# Editing a minibinder against a bacterial D-xylose-binding protein

The surface this binder covers on the bacterial D-xylose-binding periplasmic protein is made of exposed β-strands, neighbouring helices and the loops between them. It is largely nonpolar, with charged residues around the margin. The starting design, a 71-residue minibinder, lays its first helix across this surface and pairs its second strand with a target strand.

Target sequence: MAGYRENALKIMENALTANNNKIDAVVASNDATAGGAIQALSAQGLSGKVAISGQDADLAGIKRIAAGTQTMTVYKPITLLANTAAEIAVELGNGQEPKADTTLNNGLKDVPSRLLTPIDVNKNNIKDTVVKDGFHKESEL

Starting design: QSFKERIARRTLRELMNTLKSLGKDIGASEEELEEMLKIIRDKYIEEFKKSGKVEAFEIEGKKFRILVIPP

Predicted complex (target, then binder):
Amino acid sequence: MAGYRENALKIMENALTANNNKIDAVVASNDATAGGAIQALSAQGLSGKVAISGQDADLAGIKRIAAGTQTMTVYKPITLLANTAAEIAVELGNGQEPKADTTLNNGLKDVPSRLLTPIDVNKNNIKDTVVKDGFHKESEL
Amino acid sequence: QSFKERIARRTLRELMNTLKSLGKDIGASEEELEEMLKIIRDKYIEEFKKSGKVEAFEIEGKKFRILVIPP
Repeated sequence: MAGYRENALKIMENALTANNNKIDAVVASNDATAGGAIQALSAQGLSGKVAISGQDADLAGIKRIAAGTQTMTVYKPITLLANTAAEIAVELGNGQEPKADTTLNNGLKDVPSRLLTPIDVNKNNIKDTVVKDGFHKESEL
Repeated sequence: QSFKERIARRTLRELMNTLKSLGKDIGASEEELEEMLKIIRDKYIEEFKKSGKVEAFEIEGKKFRILVIPP
């Protein structure tokens, strides 16, 4: 995380210098990368004037979106593939192995999980997406 | 479409919408957006190992610069 931010800061600084600050948009690979790029933009008085993406909908990214310094992020909602022994047994009894994209710890163990369709998060839908799903609490924004 | 391609497409669309709200309407046709997406997707796939690159696009005589910063 810290390495992504520092690397993105340097890349953004170099790009601004090489292009005489004429960068219209930044596609940042994740919210930590966006944070580093925004730091460089802010040092040039460009914060909020350059469209910049992120990904993962981390709390700092959501706060920057609410403040107007970051344009958007991508929220990747997750659903658990099986929560109960009965659901697991039915799938195995049918000769199916659930296809998981990742795992999610549910407070007890890591559970196979599937990434749902990504959702664009901007300043207009923070509450209806990441807050509604409980990914972030409104009190933390 | 792969998961990464879906993310890149959504990202580009949101950035284009923001550029319009900042007074920088590029007026891209669907074909122009698909070409921009192809270049950006190839950068995501290729550049896991490389520094960010500025891509310049010309749409209807307007030059427009995107920086892609890999993880």

All structures and outcomes here are computed by a model, so they are plausible but untested. Each variant is compared with the parent sequence, the best design up to that point.

## Variant 1: I40M and F64L

I40M and F64L together give a predicted gain. In the binder's second helix, Ile40 has no consistent contact, while Met40 just grazes target Val27. Loop residue Leu64 rests against target Asp24, as Phe64 does. These small differences do not show which edit matters. Both enter the parent sequence.

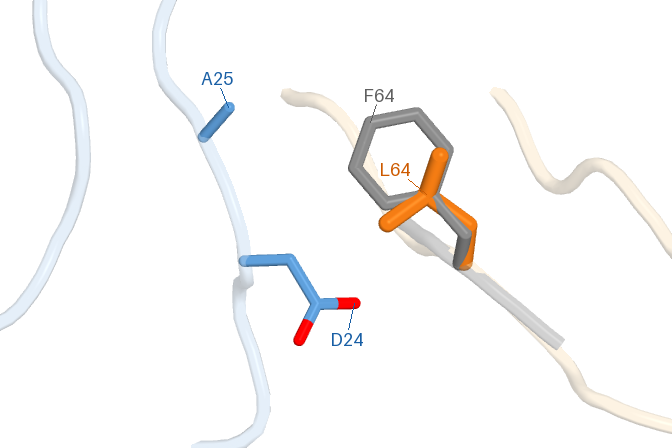
F64L beside target Asp24 and Ala25, with the old side chain gray, the new one orange and target residues blue. These views use one predicted model apiece and draw its polar contacts as dashes; the text counts only contacts that most of the models share.

## Variant 2: R10K and T18M

R10K with T18M, both in the first helix, is predicted to strengthen binding. Lys10 keeps the arginine's salt bridge to target Asp120 and its contact with Pro118, but drops the hydrogen bond to that proline's backbone. Met18 meets target Ala51 and Thr71, as Thr18 does, and its longer nonpolar chain may cover them better. The pair is carried forward, with neither edit tested alone.

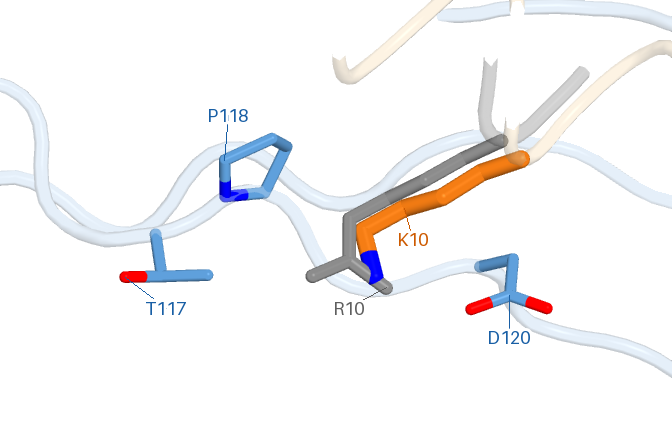
R10K with target Thr117, Pro118 and Asp120.

## Variant 3: I69Q and P71R

Combining I69Q and P71R brings a large predicted loss. In the parent sequence, Ile69 sits among target Ala8, Ile11, Val26 and Thr33 while its backbone pairs with Val27 and Ser29. Pro71, in the tail, touches target Ser29. The variant cannot be placed reliably. A polar amide in that nonpolar pocket is a plausible cause, though Arg71 may contribute. Neither edit is kept.

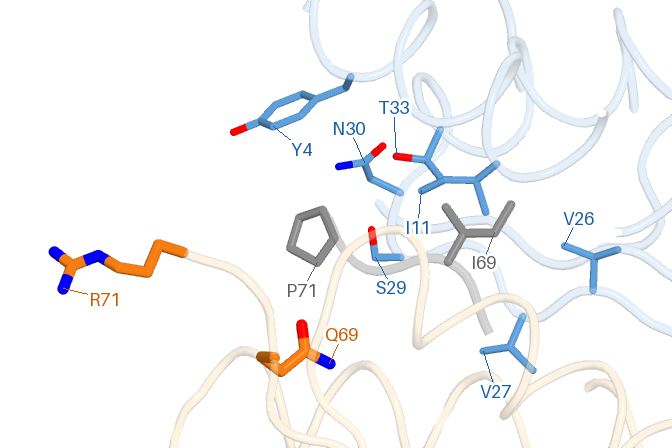
I69Q and P71R laid onto the parent's pose, near target Tyr4, Ile11, Val26, Ser29 and Thr33.

## Variant 4: I7N

I7N is predicted to impair binding severely. Ile7, in the first helix, lies against target Gln55, Val74 and Pro118, whereas Asn7 holds no lasting contact. Binder Phe3 also loses target Lys76 and Leu115, and binder Lys10 loses Pro118. A polar residue here seems to release this end of the helix, and the parent sequence stands.

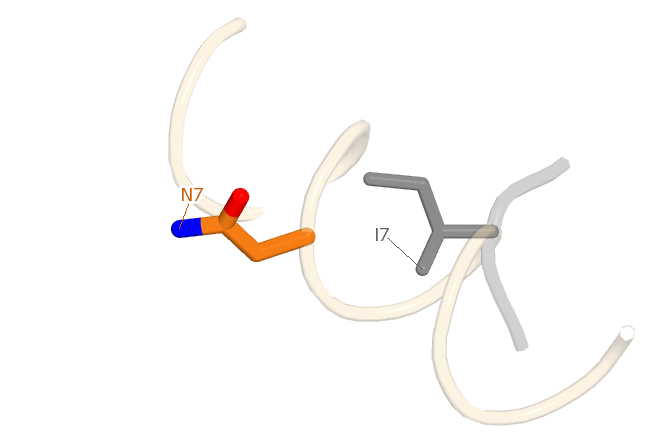
I7N with the old binder laid onto the new pose, where no target residue is near enough to draw.

## Variant 5: V54D and L67F

For V54D with L67F, the predicted loss is large. Loop residue Val54 normally touches target Ile23, and Leu67, on the pairing strand, fits among target Ile11, Met12, Ala15 and Val26. The variant has no dependable modelled position. Aspartate brings charge to a nonpolar contact and phenylalanine may crowd the pocket, so either could be responsible. Both are dropped.

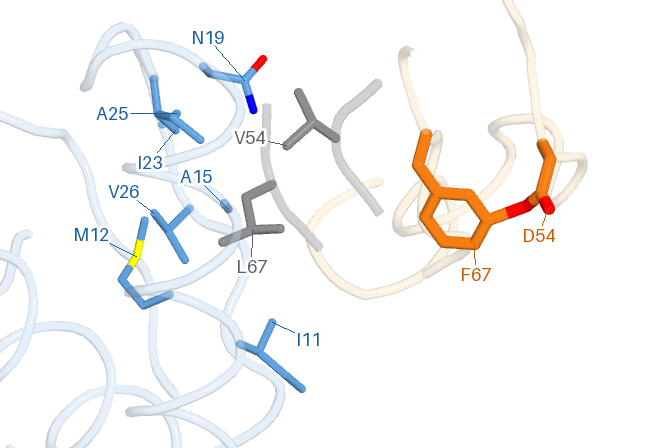
L67F and V54D laid onto the parent's pose, near target Ile11, Met12, Ala15, Ile23 and Val26.

## Variant 6: I69E

On its own, I69E is predicted to weaken binding greatly. The model no longer settles on an arrangement for the complex. Glutamate would replace isoleucine's contacts with target Ala8, Ile11, Val26 and Thr33 with a partly buried charge, which probably costs too much lost hydration. Ile69 stays.

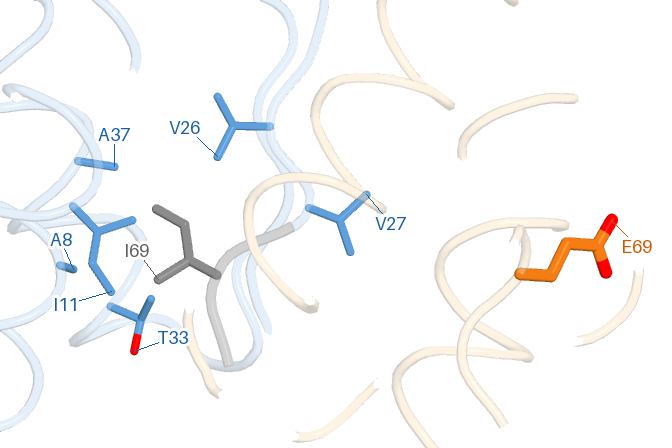
I69E laid onto the parent's pose, among target Ala8, Ile11, Val26 and Thr33.

## Variant 7: L15F and I66F

A large predicted loss follows L15F and I66F. In the first helix, Phe15 keeps leucine's contacts with target Ala51, Ile52 and Ser53, but trades Thr71 for Ala25 and Val27. Strand residue 66 still touches target Ala25. Farther off, binder Phe3 leaves target Pro118 and binder Glu14 loses its hydrogen bond to target Asn122. The added bulk may unseat the helix, and the pair is discarded.

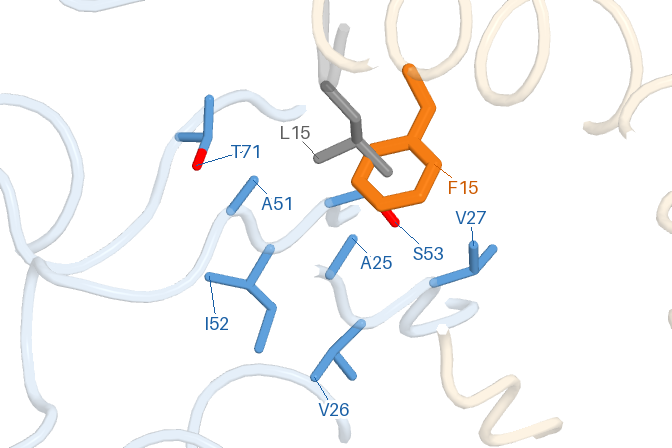
L15F with target Ala25, Val27, Ala51, Ile52, Ser53 and Thr71.

## Variant 8: I7V and I66V

I7V and I66V leave predicted binding about the same. Val7 loses target Gln55 but retains Val74 and Pro118, and Val66 still reaches target Ala25. Set beside I7N, this suggests that nonpolar character matters more than length at position 7 in this pose. The parent sequence is retained.

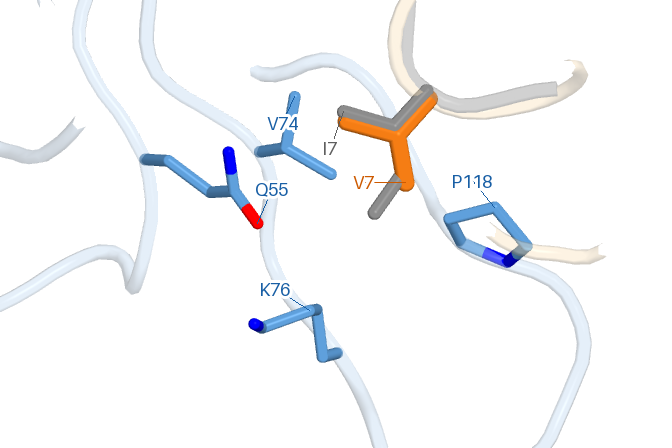
I7V with target Gln55, Val74, Lys76 and Pro118.

## Variant 9: F3L and I69V

F3L with I69V makes no appreciable predicted difference. Leu3, near the start of the first helix, keeps target Pro118 but not Lys76 or Leu115. Val69 gives up target Val26 while preserving its other pocket contacts and backbone pairing. Target Ile11 now meets binder Pro70 instead of Leu67. The smaller nonpolar residues appear tolerated here, but are not adopted.

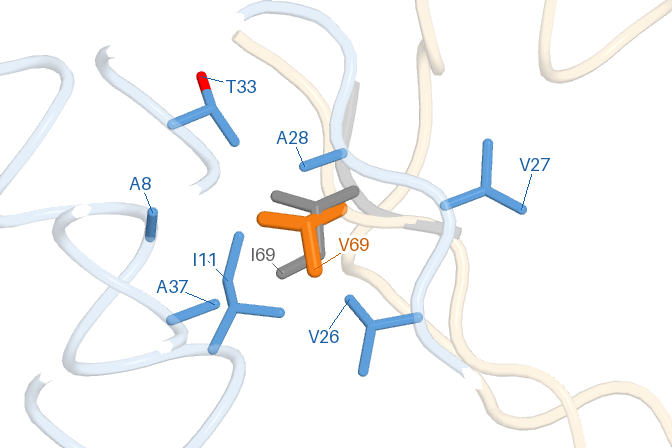
I69V among target Ala8, Ile11, Val26 and Thr33.

## Variant 10: L64H

L64H produces a large predicted gain. His64 only brushes target Asp24, which Leu64 rests against, so the local contact does not explain the result. The binder shifts as a whole: Phe3 leaves target Lys76, Leu115 and Pro118, Leu15 gains target Val27, and Glu14 forms a salt bridge with target Lys76. That same lysine now lies near the like-charged binder Lys10. The benefit may come from this new seating, and the variant becomes the parent sequence.

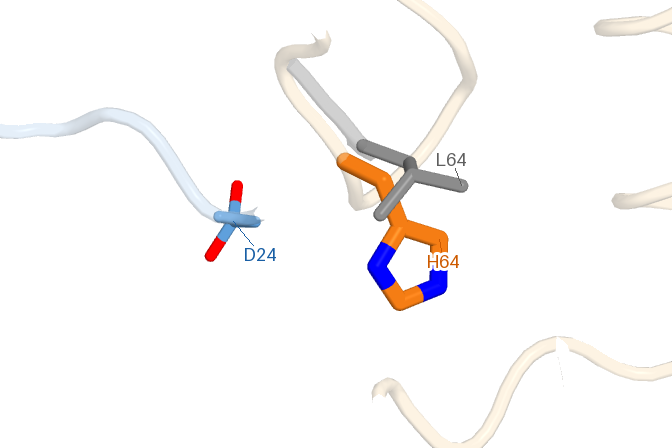
L64H beside target Asp24.

## Variant 11: I7V and L67F

Together, I7V and L67F are predicted to impair binding sharply. No reliable placement emerges. Ile7 has no regular contact in the shifted parent, whereas Leu67 still sits among target Ile11, Met12, Ala15 and Val26. Crowding by phenylalanine is the likelier cause, consistent with variant 5, although L67F is not isolated in either. The edits are set aside.

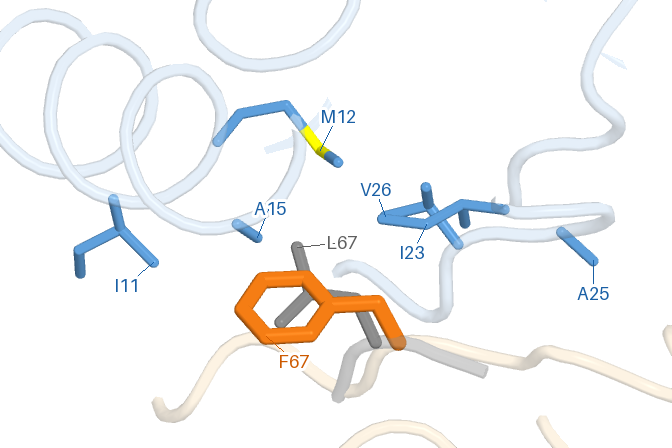
L67F among target Ile11, Met12, Ala15 and Val26.

## Variant 12: E58D and I69V

E58D plus I69V gives a large predicted loss. The variant's position on the target is uncertain. Glu58, in the binder's first strand, hydrogen-bonds to target Asn19, which a shorter aspartate may not reach. Ile69 contacts target Ile11, Val26 and Thr33. Valine is tolerated there in variant 9, but with another pose and partner edit, so the cause remains open. Neither edit is retained.

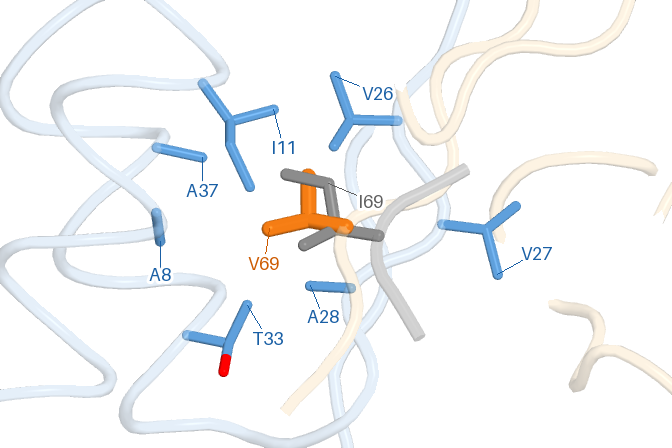
I69V with target Ile11, Val26 and Thr33.

## Variant 13: L67E

L67E is predicted to weaken binding drastically. The model finds no convincing complex. A carboxylate is a poor substitute for leucine among target Ile11, Met12, Ala15 and Val26, and may also unsettle this residue's backbone pairing with target Ala25 and Val27. Leu67 remains.

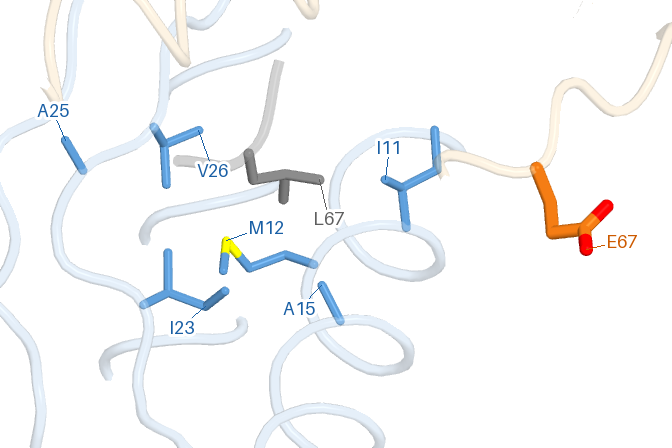
L67E laid onto the parent's pose, among target Ile11, Met12, Ala15 and Val26.

## Variant 14: L22V and I26V

With L22V and I26V, both late in the first helix, the predicted loss is large. In the shifted parent, Leu22 spans target Ala25, Val27, Ala51, Ile52, Ser53 and Thr71, much of it ground that Leu15 covers at the start. Val22 reaches only Ala51, and Val26 loses isoleucine's contact with target Ala25. The shorter side chains probably leave this patch underfilled, and they are not kept.

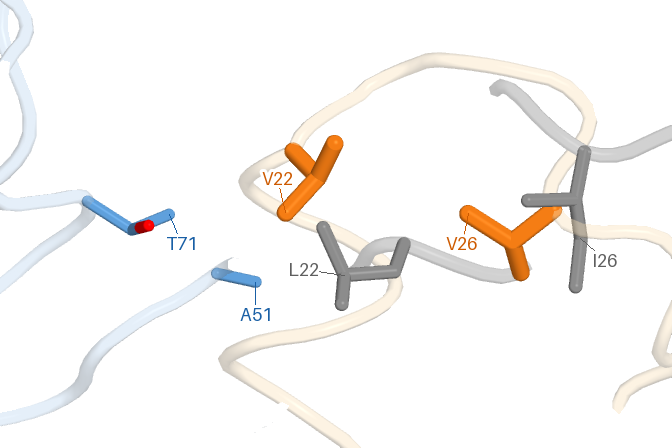
L22V and I26V with the old binder laid onto the new pose, near target Ala51 and Thr71.

## Variant 15: L22F and I69R

L22F and I69R are predicted to impair binding heavily. The complex cannot be modelled with confidence. Phenylalanine may overfill the space around target Val27 and Ile52, while arginine brings a long, charged chain to target Ile11, Val26 and Thr33. The latter echoes I69E, but the effects cannot be separated. The parent sequence holds.

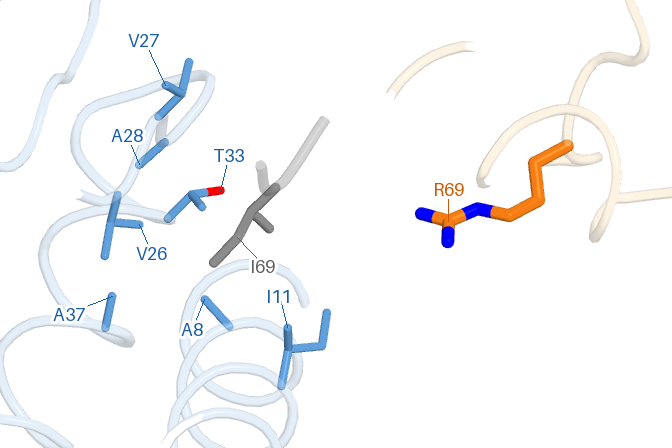
I69R laid onto the parent's pose, near target Ile11, Val26 and Thr33.

## Variant 16: V68I

Predicted binding is essentially unchanged by V68I. On the pairing strand, Ile68 touches target Val27 just as valine does, while binder Met40 loses its contact with that residue. Either branched side chain seems to serve, and Val68 stays.

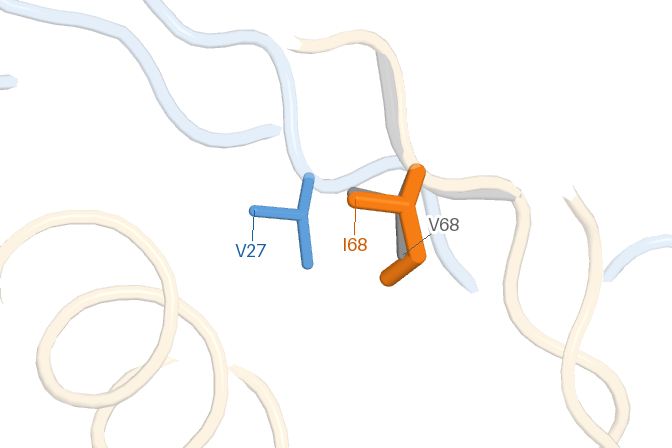
V68I beside target Val27.

## Variant 17: I26L

I26L is about neutral for predicted binding. Leu26 keeps target Ala25 and adds Asp24, and binder Glu14 gains a hydrogen bond to target Gln55. The extra contacts bring no evident benefit, so the edit is not carried forward.

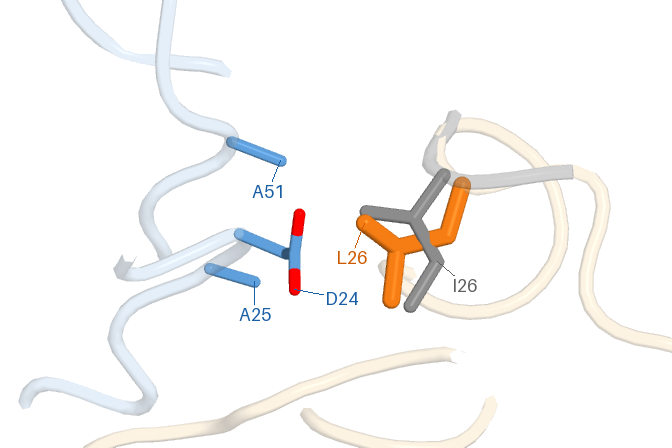
I26L with target Asp24, Ala25 and Ala51.

## Variant 18: M18K

M18K results in a large predicted loss. Met18 lies over target Val27, Ser29, Ser53 and Gln55, but Lys18 ends up by Ala51 and Thr71 as the binder moves. Binder Leu15 loses target Ser29, and both Lys10 and the salt-bridging Glu14 separate from target Lys76. The shifted pose apparently cannot accommodate a positive charge at this covered site. Met18 is kept.

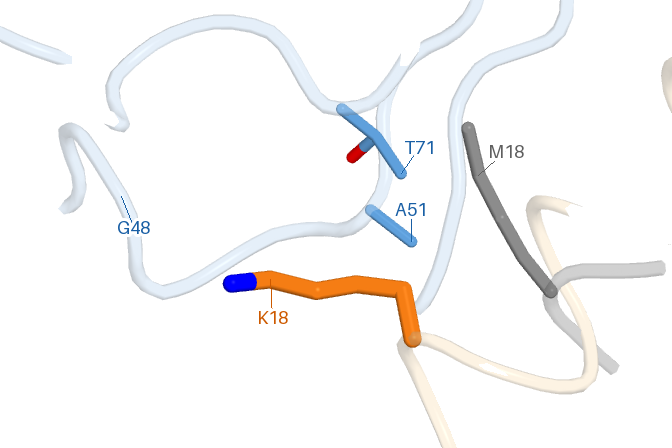
M18K with the old binder laid onto the new pose, near target Gly48, Ala51 and Thr71.

## The final design

Variant 10 is the best overall. It differs from the start by R10K, T18M, I40M and F64H, with a large predicted gain and a confidently modelled interface.

Final sequence: QSFKERIARKTLRELMNMLKSLGKDIGASEEELEEMLKIMRDKYIEEFKKSGKVEAFEIEGKKHRILVIPP

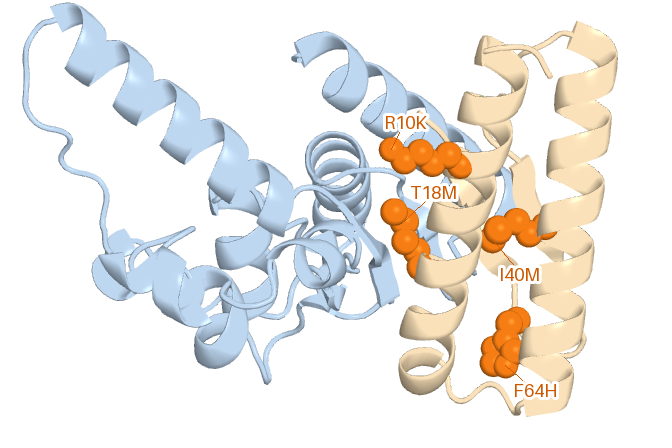
The final complex, with the target pale blue, the binder pale orange and the changed side chains as orange spheres.

## What this target wants

The predictions favor a binder strand whose backbone pairs with target Asp24, Ala25, Val27 and Ser29, supported by aliphatic side chains. Leu67 faces target Ile11, Met12, Ala15 and Val26, and Ile69 faces Ile11, Val26 and Thr33. Glutamate at either position gives a large predicted loss. So does every variant with phenylalanine at 67 or with glutamine or arginine at 69, though always alongside another edit.

On the first helix, they favor Leu15, Met18 and Leu22 covering the patch around target Val27 and Ser53. Charge at 18 is best avoided, and variants that shrink or enlarge residue 22 fare poorly, again in paired edits. Positions 26 and 68 accept similar aliphatic replacements.

Polar contacts belong at the rim, where binder Glu14 meets target Lys76 and binder Glu58 and Arg65 meet target Asn19. Histidine is favored over leucine at 64, apparently through the pose it accompanies rather than any close contact of its own.